# Reading antibody substitutions against 5-hydroxyisourate hydrolase

The target is 5-hydroxyisourate hydrolase (its residues carry no prefix): MGRLTTHVLDTAAGTPGKGMSVTLHKIVDNRRETLKTVVTNHDGRCDQPLLEGADFAVGVYELEFAAGDYFRAQGTQLPEPAFLDVVPLRFGIADVNAHYHVPLLVSPWSYSTYRGS

The starting antibody Fv (heavy chain H:, light chain L:, each numbered sequentially): VH: QVQLVQSGAEVKKPGSSVKVSCKASGYTSTDVIISWVRQAPGQGLEYLGYILDFIPPANYNEKFKGRVTITADKSTSTAYMELSSLRSEDTAVYYCARFDFKKKKGGGLDVWGQGTMVTVSS VL: DVVMTQSPLSLPVTLGQPASISCRSSQSLQVSPGNAFLNWFQQRPGQSPRRLIYKLSNLDSGVPDRFSGSGSGTDFTLKISRVEAEDVGVYYCMQTLTTIYTFGQGTKLEIK

Here is the predicted structure of the unmutated complex.
Amino acid sequence: MGRLTTHVLDTAAGTPGKGMSVTLHKIVDNRRETLKTVVTNHDGRCDQPLLEGADFAVGVYELEFAAGDYFRAQGTQLPEPAFLDVVPLRFGIADVNAHYHVPLLVSPWSYSTYRGS
Amino acid sequence: QVQLVQSGAEVKKPGSSVKVSCKASGYTSTDVIISWVRQAPGQGLEYLGYILDFIPPANYNEKFKGRVTITADKSTSTAYMELSSLRSEDTAVYYCARFDFKKKKGGGLDVWGQGTMVTVSS
Amino acid sequence: DVVMTQSPLSLPVTLGQPASISCRSSQSLQVSPGNAFLNWFQQRPGQSPRRLIYKLSNLDSGVPDRFSGSGSGTDFTLKISRVEAEDVGVYYCMQTLTTIYTFGQGTKLEIK
């Protein structure tokens, strides 16, 4: 059985992205169905996998990262509206036996992600 | 004690490719960026891109996209930078540098390799 | 891209005297008072770059306290209170506001 995990790294400060709100949705009939909202720990990770066991299923999902709120909480001066505020990552899970790792490397003006394992 | 050890100098002809290695020792390969920076003779520093945790894909400065390929081998904690279709203006010292997110310091690029001179001449 | 502009590009200094290097960014690097997304590097002749200062004003371990960084917004300064012979080299500022970092063009410090 596979699982879904994430990891937030703040490339501007050079630290883990501690305290970022991450919301997971499943996409059902072209609508978002919110499954959970978690906050990243001191390492910029979630304390538990976002999906595991019977909950880890084939489907289309979206992670929303509250990057604007995170940087504001760090004291960063952002424009209004912020260039990056909520960063959405929509992806598919096709293999229930695979580990899907979906990290976010983020700064106020850019981000990157990829599928790891 | 962290060290980055790079492969030796290379002399190449225009149109060929070069692959520079950067072996990290003295730490684990998690929560670490290996960055590549170059410096042409008498010139400043230019950031090429980076790879996280020695796992593809890498991220690139748009100026070099399509010519630079950054890869890694996690089992040996080694990152690679390959530059293709070499031109004389690619003559430079190529550095790797690291960014360890688990350190309290922050800020990035706190450890640098010794540099690899790549000379492109006819 | 965030453009980093240093001045002067060449800085001859008398041994024992202060030196000041300016760095200007095309966008604000400000985080909070006394903090910014800006690093300083020193490159001695024939050596790799060495980080001196991170996040505006934090000295790296082993960096003498005669080095200091300051500034805000888009304007930043590296100061050396008393230049020593070992300070010869090229100094670079670097922004971390974007995931692809950019450097200033460098300031060559020489003893005259």
């Amino acid at each position: 059985m596979g699982r879904l995990t994430t990891h937030v790294l703040d490339t501007a400060a050079g630290t883990p992205g501690k305290g970022m709100s991450v919301t997971l949705h499943k996409i059902v009939d072209n609508r978002r169905e919110t499954l959970k909202t978690v906050v990243t720990n001191h390492d910029g990770r979630c304390d538990q996998p976002l999906l595991e066991g019977a909950d880890f299923a084939v489907g289309v999902y979206e992670l929303e990262f509250a990057a604007g709120d995170y940087f504001r909480a760090q004291g960063t001066q952002l424009p209004e509206p912020a260039f990056l505020d909520v960063v959405p990552l929509r992806f598919g899970i096709a293999d229930v036996n695979a580990h899907y790792h979906v990290p976010l490397l983020v700064s106020p003006w850019s981000y990157s992600t990829y599928r790891g394992s | 004690q962290v060290q980055l050890v790079q492969s030796g100098a290379e002399v190449k002809k225009p149109g060929s490719s070069v692959k520079v290695s950067c072996k990290a020792s003295g730490y684990t390969s998690t929560d670490v960026i290996i960055s590549w920076v170059r410096q042409a003779p008498g010139q400043g520093l230019e950031y090429l891109g980076y790879i996280l945790d020695f796992i593809p894909p890498a991220n690139y400065n748009e100026k070099f996209k399509g010519r630079v390929t950054i890869t890694a081998d996690k089992s040996t904690s080694t990152a690679y930078m390959e530059l293709s279709s070499l031109r004389s203006e690619d003559t430079a010292v190529y550095y790797c540098a690291r960014f360890d997110f688990k350190k309290k310091k922050g800020g990035g690029l706190d450890v640098w390799g010794q540099g690899t001179m790549v000379t492109v001449s006819s | 891209d965030v453009v980093m502009t240093q001045s002067p590009l060449s800085l001859p200094v008398t041994l024992g005297q202060p030196a000041s290097i300016s760095c200007r960014s095309s966008q604000s690097l400000q985080v909070s008072p006394g903090n910014a997304f800006l690093n300083w590097f020193q490159q001695r002749p024939g050596q790799s770059p060495r980080r001196l200062i991170y996040k505006l004003s934090n000295l790296d371990s082993g960096v003498p306290d005669r080095f200091s960084g300051s500034g805000s917004g888009t304007d930043f300064t590296l100061k050396i209170s008393r230049v020593e012979a070992e300070d010869v080299g090229v100094y670079y500022c670097m922004q971390t506001l974007t995931t692809i970092y950019t450097f200033g063009q460098g300031t060559k410090l020489e003893i005259k």

All structures and effects on binding here are computed predictions, not measurements.

## Round 1

Which tag fits H:P57S + H:F101I against the starting design: better, worse or tie?

Prediction: Worse. The start remains the template, the best design so far.

In the template, H:P57 of CDR-H2 rests against Y114, and the H:F101 ring of CDR-H3 covers L9, T11, G14 and T15. The variant cannot be placed reliably on the target. Lost packing is a plausible cause, since isoleucine lacks the flat ring and serine is small and polar, but neither substitution is tested alone.

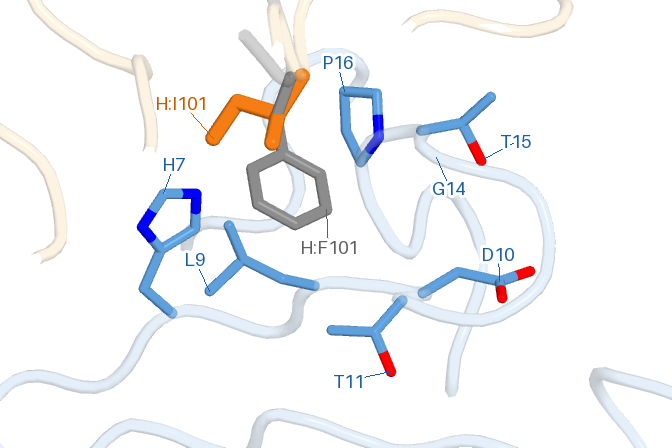
H:F101I beside L9, T11, G14 and T15, with the old side chain gray, the new one orange and target residues blue. These views use one predicted model apiece and draw its polar contacts as dashes; the text goes by what most predictions agree on, which may be fewer bonds.

## Round 2

Does the H:Y50H variant lose predicted affinity for the target?

Prediction: No, affinity is roughly preserved, and the template stays.

H:Y50 in CDR-H2 lies against L105 and hydrogen-bonds to S112, whereas the smaller histidine holds no lasting contact. Elsewhere, H:P57 leaves Y114 and L:F37 leaves target P108, but H:D53 and H:I55 engage Y114 and L:V31 meets Q74. These gains may offset the losses.

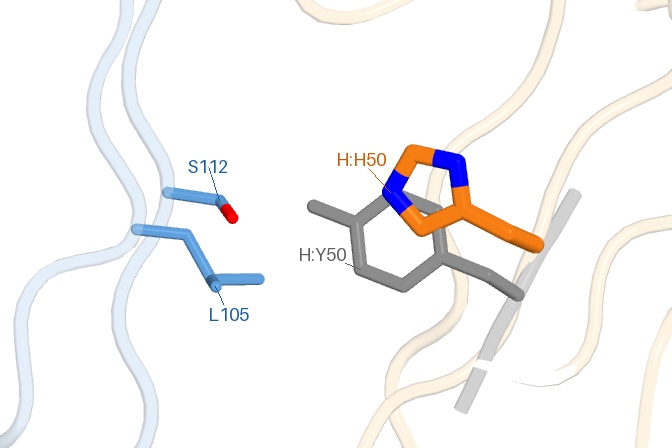
H:Y50H with target residues L105 and S112.

## Round 3

Would H:G106L + L:K55R be expected to bind less well than the template?

Prediction: Yes, less well. Neither substitution is kept.

H:G106 in CDR-H3 skims A13, G14 and T15, while L:K55 in CDR-L2 grazes A13. No dependable arrangement emerges for the variant. Leucine may crowd this stretch or restrict a loop that needs glycine's flexibility, though arginine could also contribute.

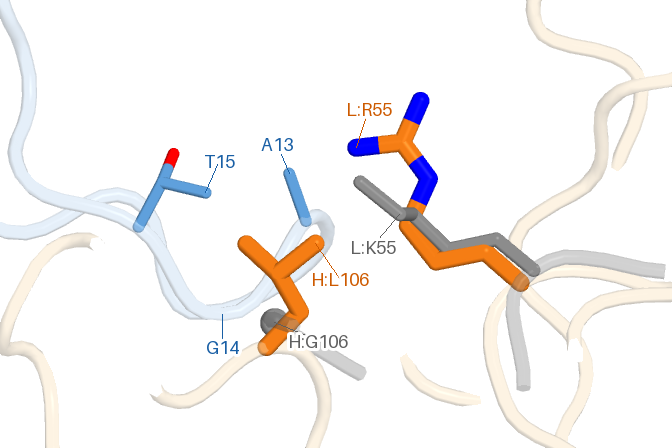
H:G106L + L:K55R near A13, G14 and T15.

## Round 4

Will the modelled target be bound less tightly after H:I55M + L:T96I?

Prediction: Yes, far less tightly. The template stands.

H:I55 has no stable target contact, but L:T96 in CDR-L3 sits against A12 and hydrogen-bonds to its backbone. Isoleucine is branched like threonine, yet larger and without a hydroxyl. That makes L:T96I the likelier cause, although the substitutions come together and the variant's placement is uncertain.

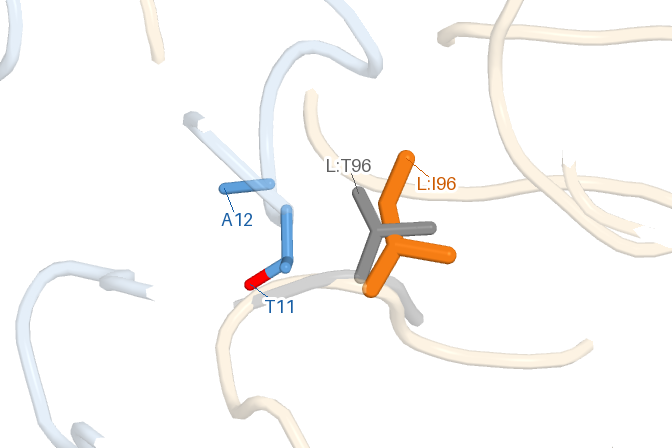
L:T96I next to T11 and A12.

## Round 5

Is H:Y50W + L:S32N + L:T99L better than the template, worse, or a tie?

Prediction: Better. This variant becomes the template.

Tryptophan at H:50 keeps the L105 contact but gives up the hydrogen bond to S112. In CDR-L1, where serine only brushed G75, L:N32 bonds to the Q74 backbone and pairs its own backbone with that of G75. L:L99 loses threonine's side-chain bond to S110, keeps the backbone bond, and extends its packing from T11 and S110 to Y111 and S112.

L:Q30 also gains a backbone bond with Q77, while L:F37 leaves target P108. Broader coverage of the target's strand and a better anchored CDR-L1 may both help, so no single substitution earns the credit.

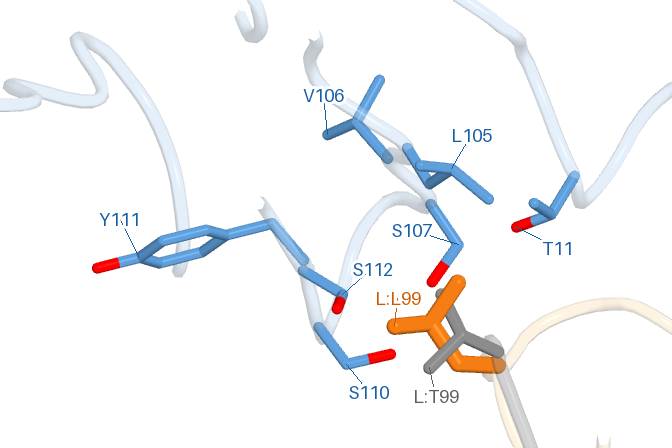
L:T99L among T11, S110, Y111 and S112.

## Round 6

Does H:F99T + L:F37Y cost the antibody computed affinity?

Prediction: No, it gains affinity. Both substitutions carry forward.

H:F99 in CDR-H3 leans on T11 and G14, whereas threonine only just reaches G14. Tyrosine at L:37 preserves the ring's contacts with A12, A13 and T76 and adds a hydrogen bond to T76. The added hydroxyl is an appealing explanation, but a smaller residue at H:99 might help too.

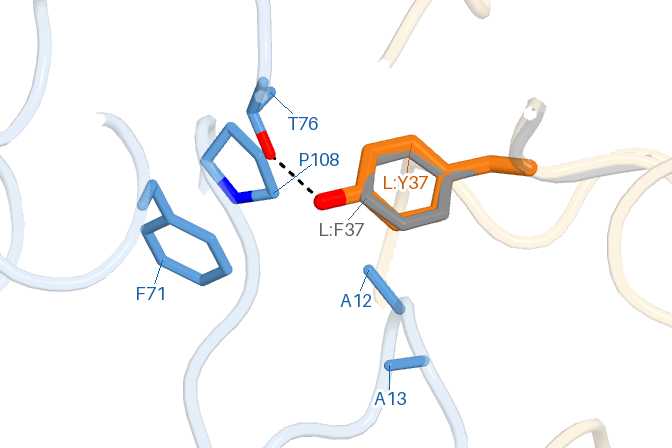
L:F37Y with A12, A13 and T76.

## Round 7

Would H:K102R + L:L99D bind less well than the template in the model?

Prediction: No, about as well. The template is unchanged.

Neither lysine nor arginine at H:102 holds a steady contact here. Aspartate at L:99 gives up leucine's packing against T11, Y111 and S112, but touches and hydrogen-bonds to S110. L:S28 gains a bond to Q77 and L:V31 meets Q74, while H:D31 leaves H7 and L:N32 loses its G75 bond. Polar contacts may compensate for the lost packing.

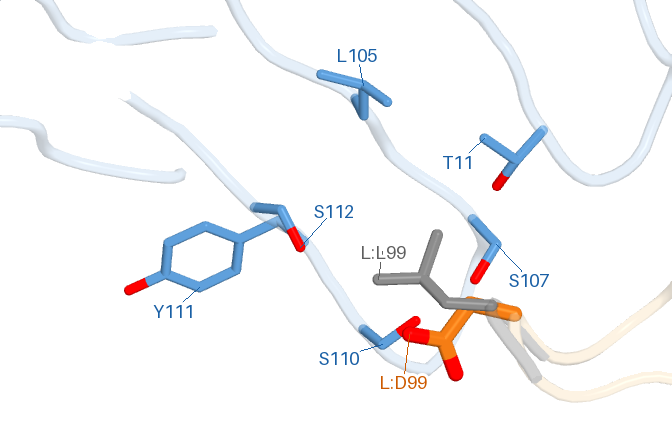
L:L99D beside T11, S110, Y111 and S112.

## Round 8

Will the predicted hold on the target be less tight after L:T98S?

Prediction: No, about equally tight. The template keeps threonine.

L:T98 lies at the fringe of S107 and S110. Serine, shorter by a methyl group, hydrogen-bonds to S110, while L:Q27 meets W109 and L:L99 reaches L105 and S107. The contacts do not explain why these additions bring no clear benefit.

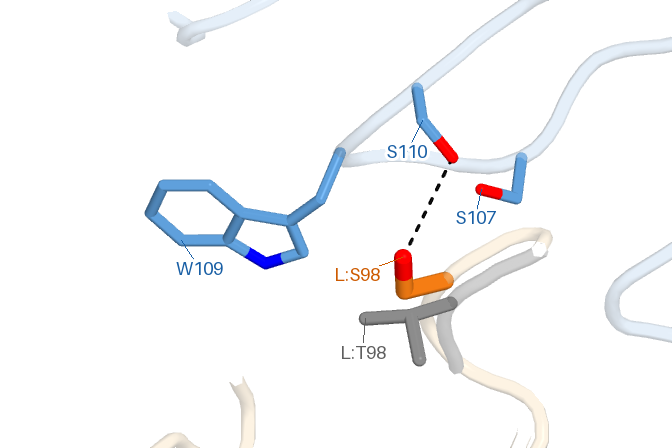
L:T98S near S107, W109 and S110.

## Round 9

How should H:G107S + L:Y37V + L:Y101E be tagged: better, worse or tie?

Prediction: Far worse. None of the substitutions is kept.

All three positions meet the same target loop. H:G107 bonds backbone to backbone with A13, L:Y101 bonds to the T11 backbone, and L:Y37 covers A12 and A13 while bonding to T76. The variant has no trustworthy bound structure. Removing both rings and bringing a negative charge near these uncharged residues probably disrupts the fit.

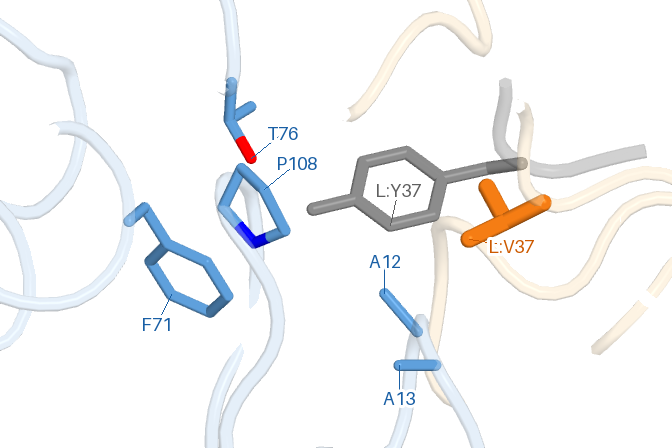
L:Y37V alongside A12, A13 and T76.

## Round 10

Does the L:T96R variant lose modelled affinity?

Prediction: Yes, much affinity is lost. Threonine stays.

Arginine still touches A12, but its hydrogen bond goes to the backbone of T11 instead of A12. Neighbouring L:L97 trades its backbone bond to S107 for one with W109, and L:Y37 reaches target P108. This lone substitution suggests that a long, charged side chain fits poorly here, even when it finds a bonding partner.

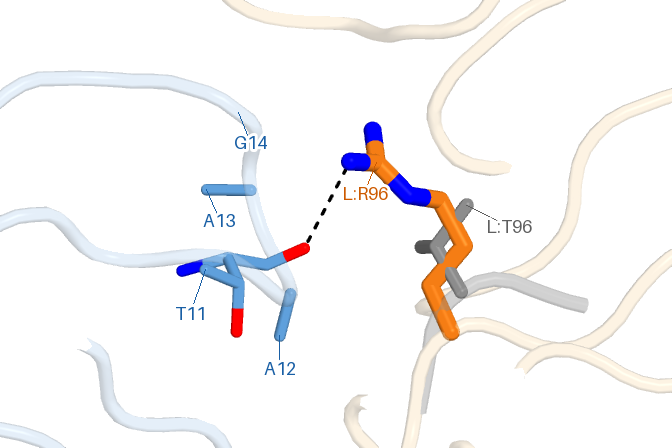
L:T96R by T11, A12, A13 and G14.

## Round 11

Would H:D31S + L:L97I be predicted to bind less well than the template?

Prediction: No, about as well, so the template stays.

H:D31 in CDR-H1 touches H7 and forms a salt bridge with R45; serine scarcely reaches either. Isoleucine at L:97 retains leucine's backbone bond to S107 and its packing against target P108 and W109, adding a backbone bond with W109. Either the salt bridge contributes little or the light-chain substitution offsets its loss.

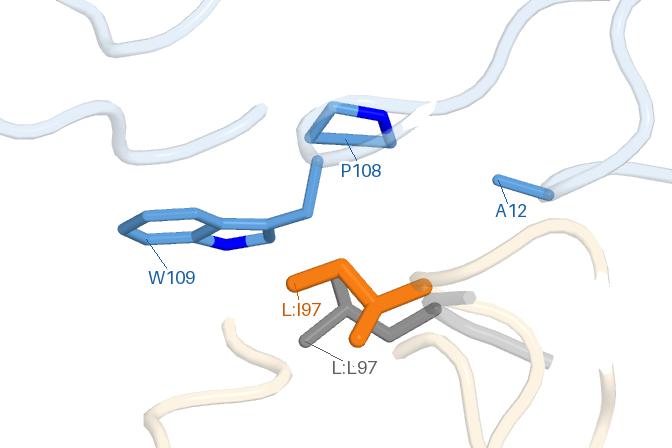
L:L97I with target residues A12, P108 and W109.

## Round 12

Will the target be held less tightly in the model after H:F101W?

Prediction: Yes, less tightly. Phenylalanine is retained.

Tryptophan still lies against L9, G14 and T15 but loses phenylalanine's contact with T11. Isoleucine here was also part of a worse variant in round 1, so this patch seems to favor phenylalanine's particular shape over hydrophobic bulk in general.

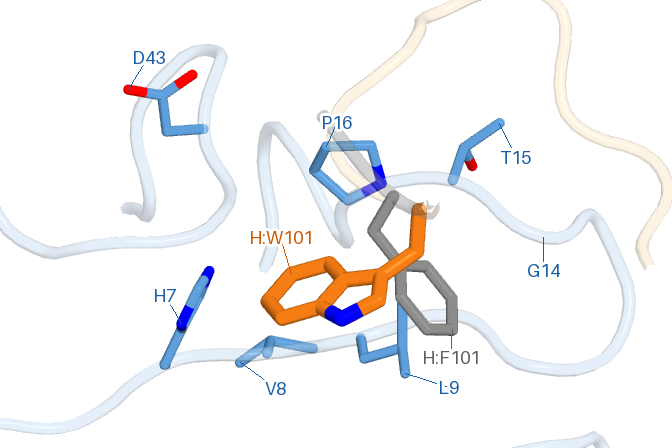
H:F101W beside L9, G14 and T15.

## Round 13

Better, worse or tie: which describes H:G108P?

Prediction: Better. Proline joins the template.

Glycine at this CDR-H3 position has no persistent contact, whereas proline settles against A13 and G14. H:G107 loses its backbone bond with A13, but L:Y37 reaches target P108, L:L97 gains a backbone bond with W109, and L:L99 meets S107. Proline probably helps by adding nonpolar surface and stiffening the antibody loop.

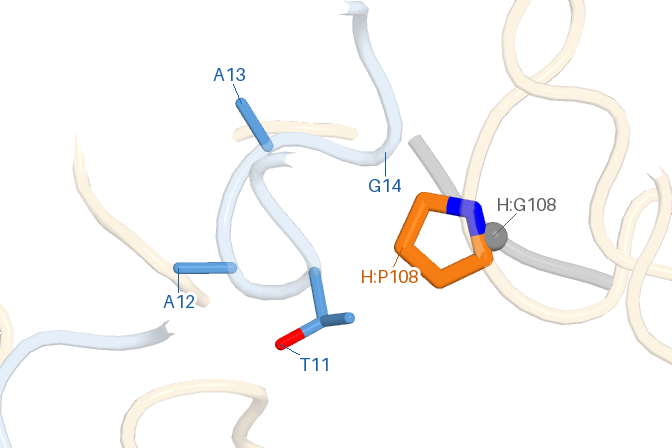
H:G108P next to T11, A12, A13 and G14.

## Round 14

Does H:P108E + L:Y37N give up predicted affinity?

Prediction: Yes, a great deal. The template stands.

In the template, H:P108 covers A13 and G14, while L:Y37 lies against A12, T76 and target P108 and bonds to T76. The variant cannot be positioned with confidence. Glutamate and asparagine likely make poor substitutes for rings against this largely nonpolar surface, though their effects cannot be separated.

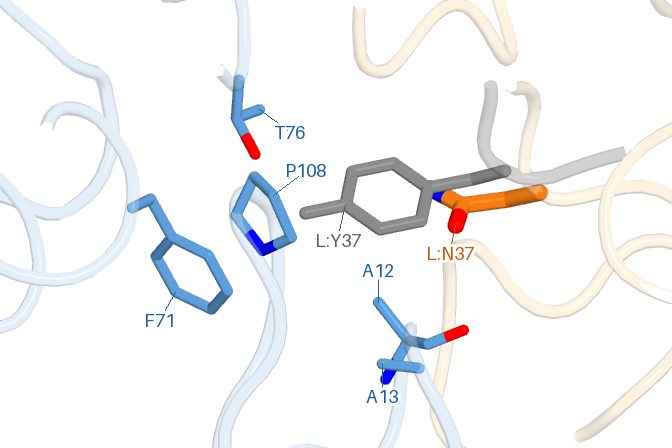
L:Y37N among target residues A12, T76 and P108.

## Round 15

Would the modelled H:K102Y + L:Q27Y + L:Y37T variant bind less well than the template?

Prediction: Yes, far less well. Nothing carries forward.

Tyrosine at H:102 removes a positive charge near R45, packs against P16 and D43, and hydrogen-bonds to H7 and the D43 backbone. L:Y27 rests on W109, which glutamine only grazed. H:D31 and L:V31 gain contacts too.

Threonine at L:37, however, keeps only A12, losing T76 and target P108. L:N32 also loses its G75 bond, and L:L99 leaves V106 and S107. Together with rounds 9 and 14, this points to the L:37 ring as important, although it is never removed alone.

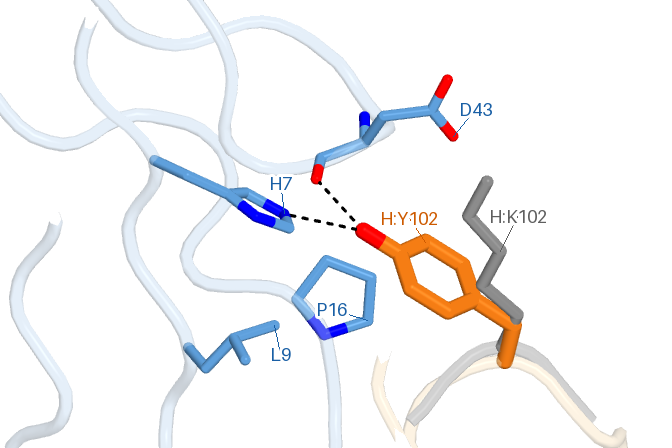
H:K102Y with H7, L9, P16 and D43.

## Round 16

Will computed binding be less tight after H:P57Y + L:T96M + L:T98N?

Prediction: Yes, less tight. The template is kept.

Tyrosine at H:57 retains Y114, packs against T113, and bonds to S112 and the T113 backbone. Methionine at L:96 touches A12 without threonine's hydrogen bond, and L:98 stays peripheral. H:I55 and L:Q27 gain packing, while H:L52 leaves L9 and L:L99 leaves S107. The missing A12 bond is a plausible cause, consistent with rounds 4 and 10, but it is not isolated here.

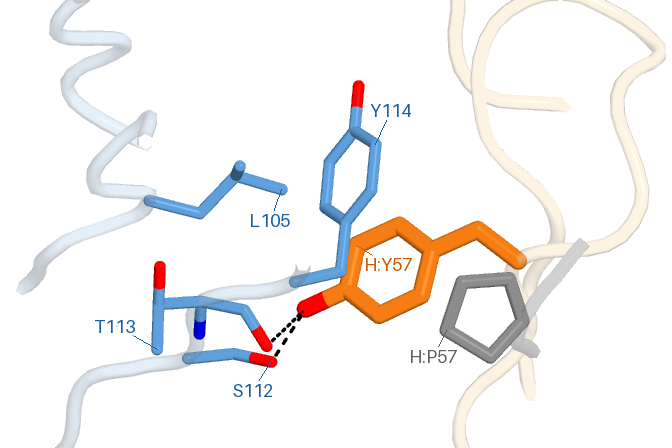
H:P57Y near S112, T113 and Y114.

## Round 17

Which tag belongs on H:W50I + L:N32T + L:L99F: better, worse or tie?

Prediction: Worse. The template stays.

H:W50 covers L105 and S112, whereas isoleucine hardly reaches L105. Threonine at L:32 loses asparagine's packing and backbone bond with G75. Phenylalanine at L:99 keeps T11 and the backbone bond to S110 but loses leucine's packing along V106, S107 and S110 to S112. New contacts from H:I33 to L105 and L:T98 to W109 apparently cannot cover these combined losses.

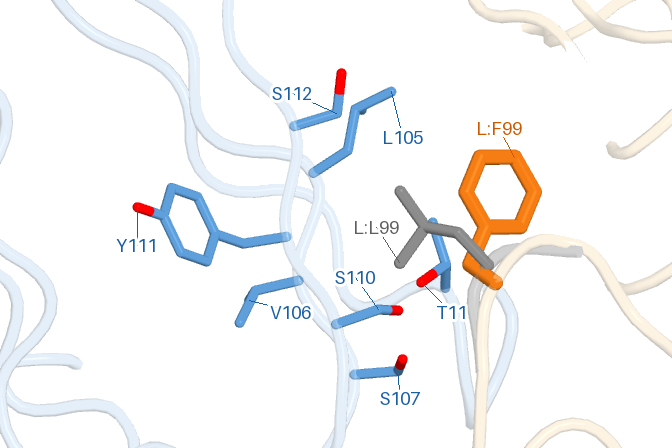
L:L99F beside T11, V106, S107, S110, Y111 and S112.

## What the target wants from a binder

The best design comes from round 13 and is predicted to bind far better than the start. It carries H:Y50W + H:F99T + H:G108P + L:S32N + L:F37Y + L:T99L.

Its sequence: VH: QVQLVQSGAEVKKPGSSVKVSCKASGYTSTDVIISWVRQAPGQGLEYLGWILDFIPPANYNEKFKGRVTITADKSTSTAYMELSSLRSEDTAVYYCARTDFKKKKGGPLDVWGQGTMVTVSS VL: DVVMTQSPLSLPVTLGQPASISCRSSQSLQVNPGNAYLNWFQQRPGQSPRRLIYKLSNLDSGVPDRFSGSGSGTDFTLKISRVEAEDVGVYYCMQTLTLIYTFGQGTKLEIK

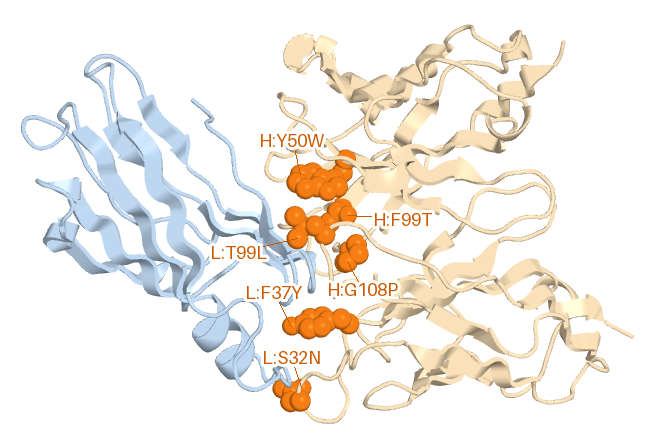
The whole final complex, with the target pale blue, the binder pale orange and side chains that differ from the start as orange spheres.

The predictions favor a close fit around the target's T11 to G14 segment. Single substitutions give the clearest support for a small hydrogen-bonding threonine at L:96, phenylalanine at H:101 and proline at H:108. Combined substitutions support tyrosine at L:37, spanning A12, T76 and target P108, and more tentatively L:Y101, bonded to the T11 backbone.

Along the strands from L105 to S112, the favored design uses tryptophan at H:50 and leucine at L:99, with asparagine at L:32 holding the separate G75 loop. These succeed as a group, and the ties involving H:Y50H and L:L99D suggest some latitude.

The predictions argue against bulky or charged residues at L:96, a larger ring at H:101 and small replacements at L:37. They also caution against trading these central contacts for new hydrogen bonds at the edge of the site.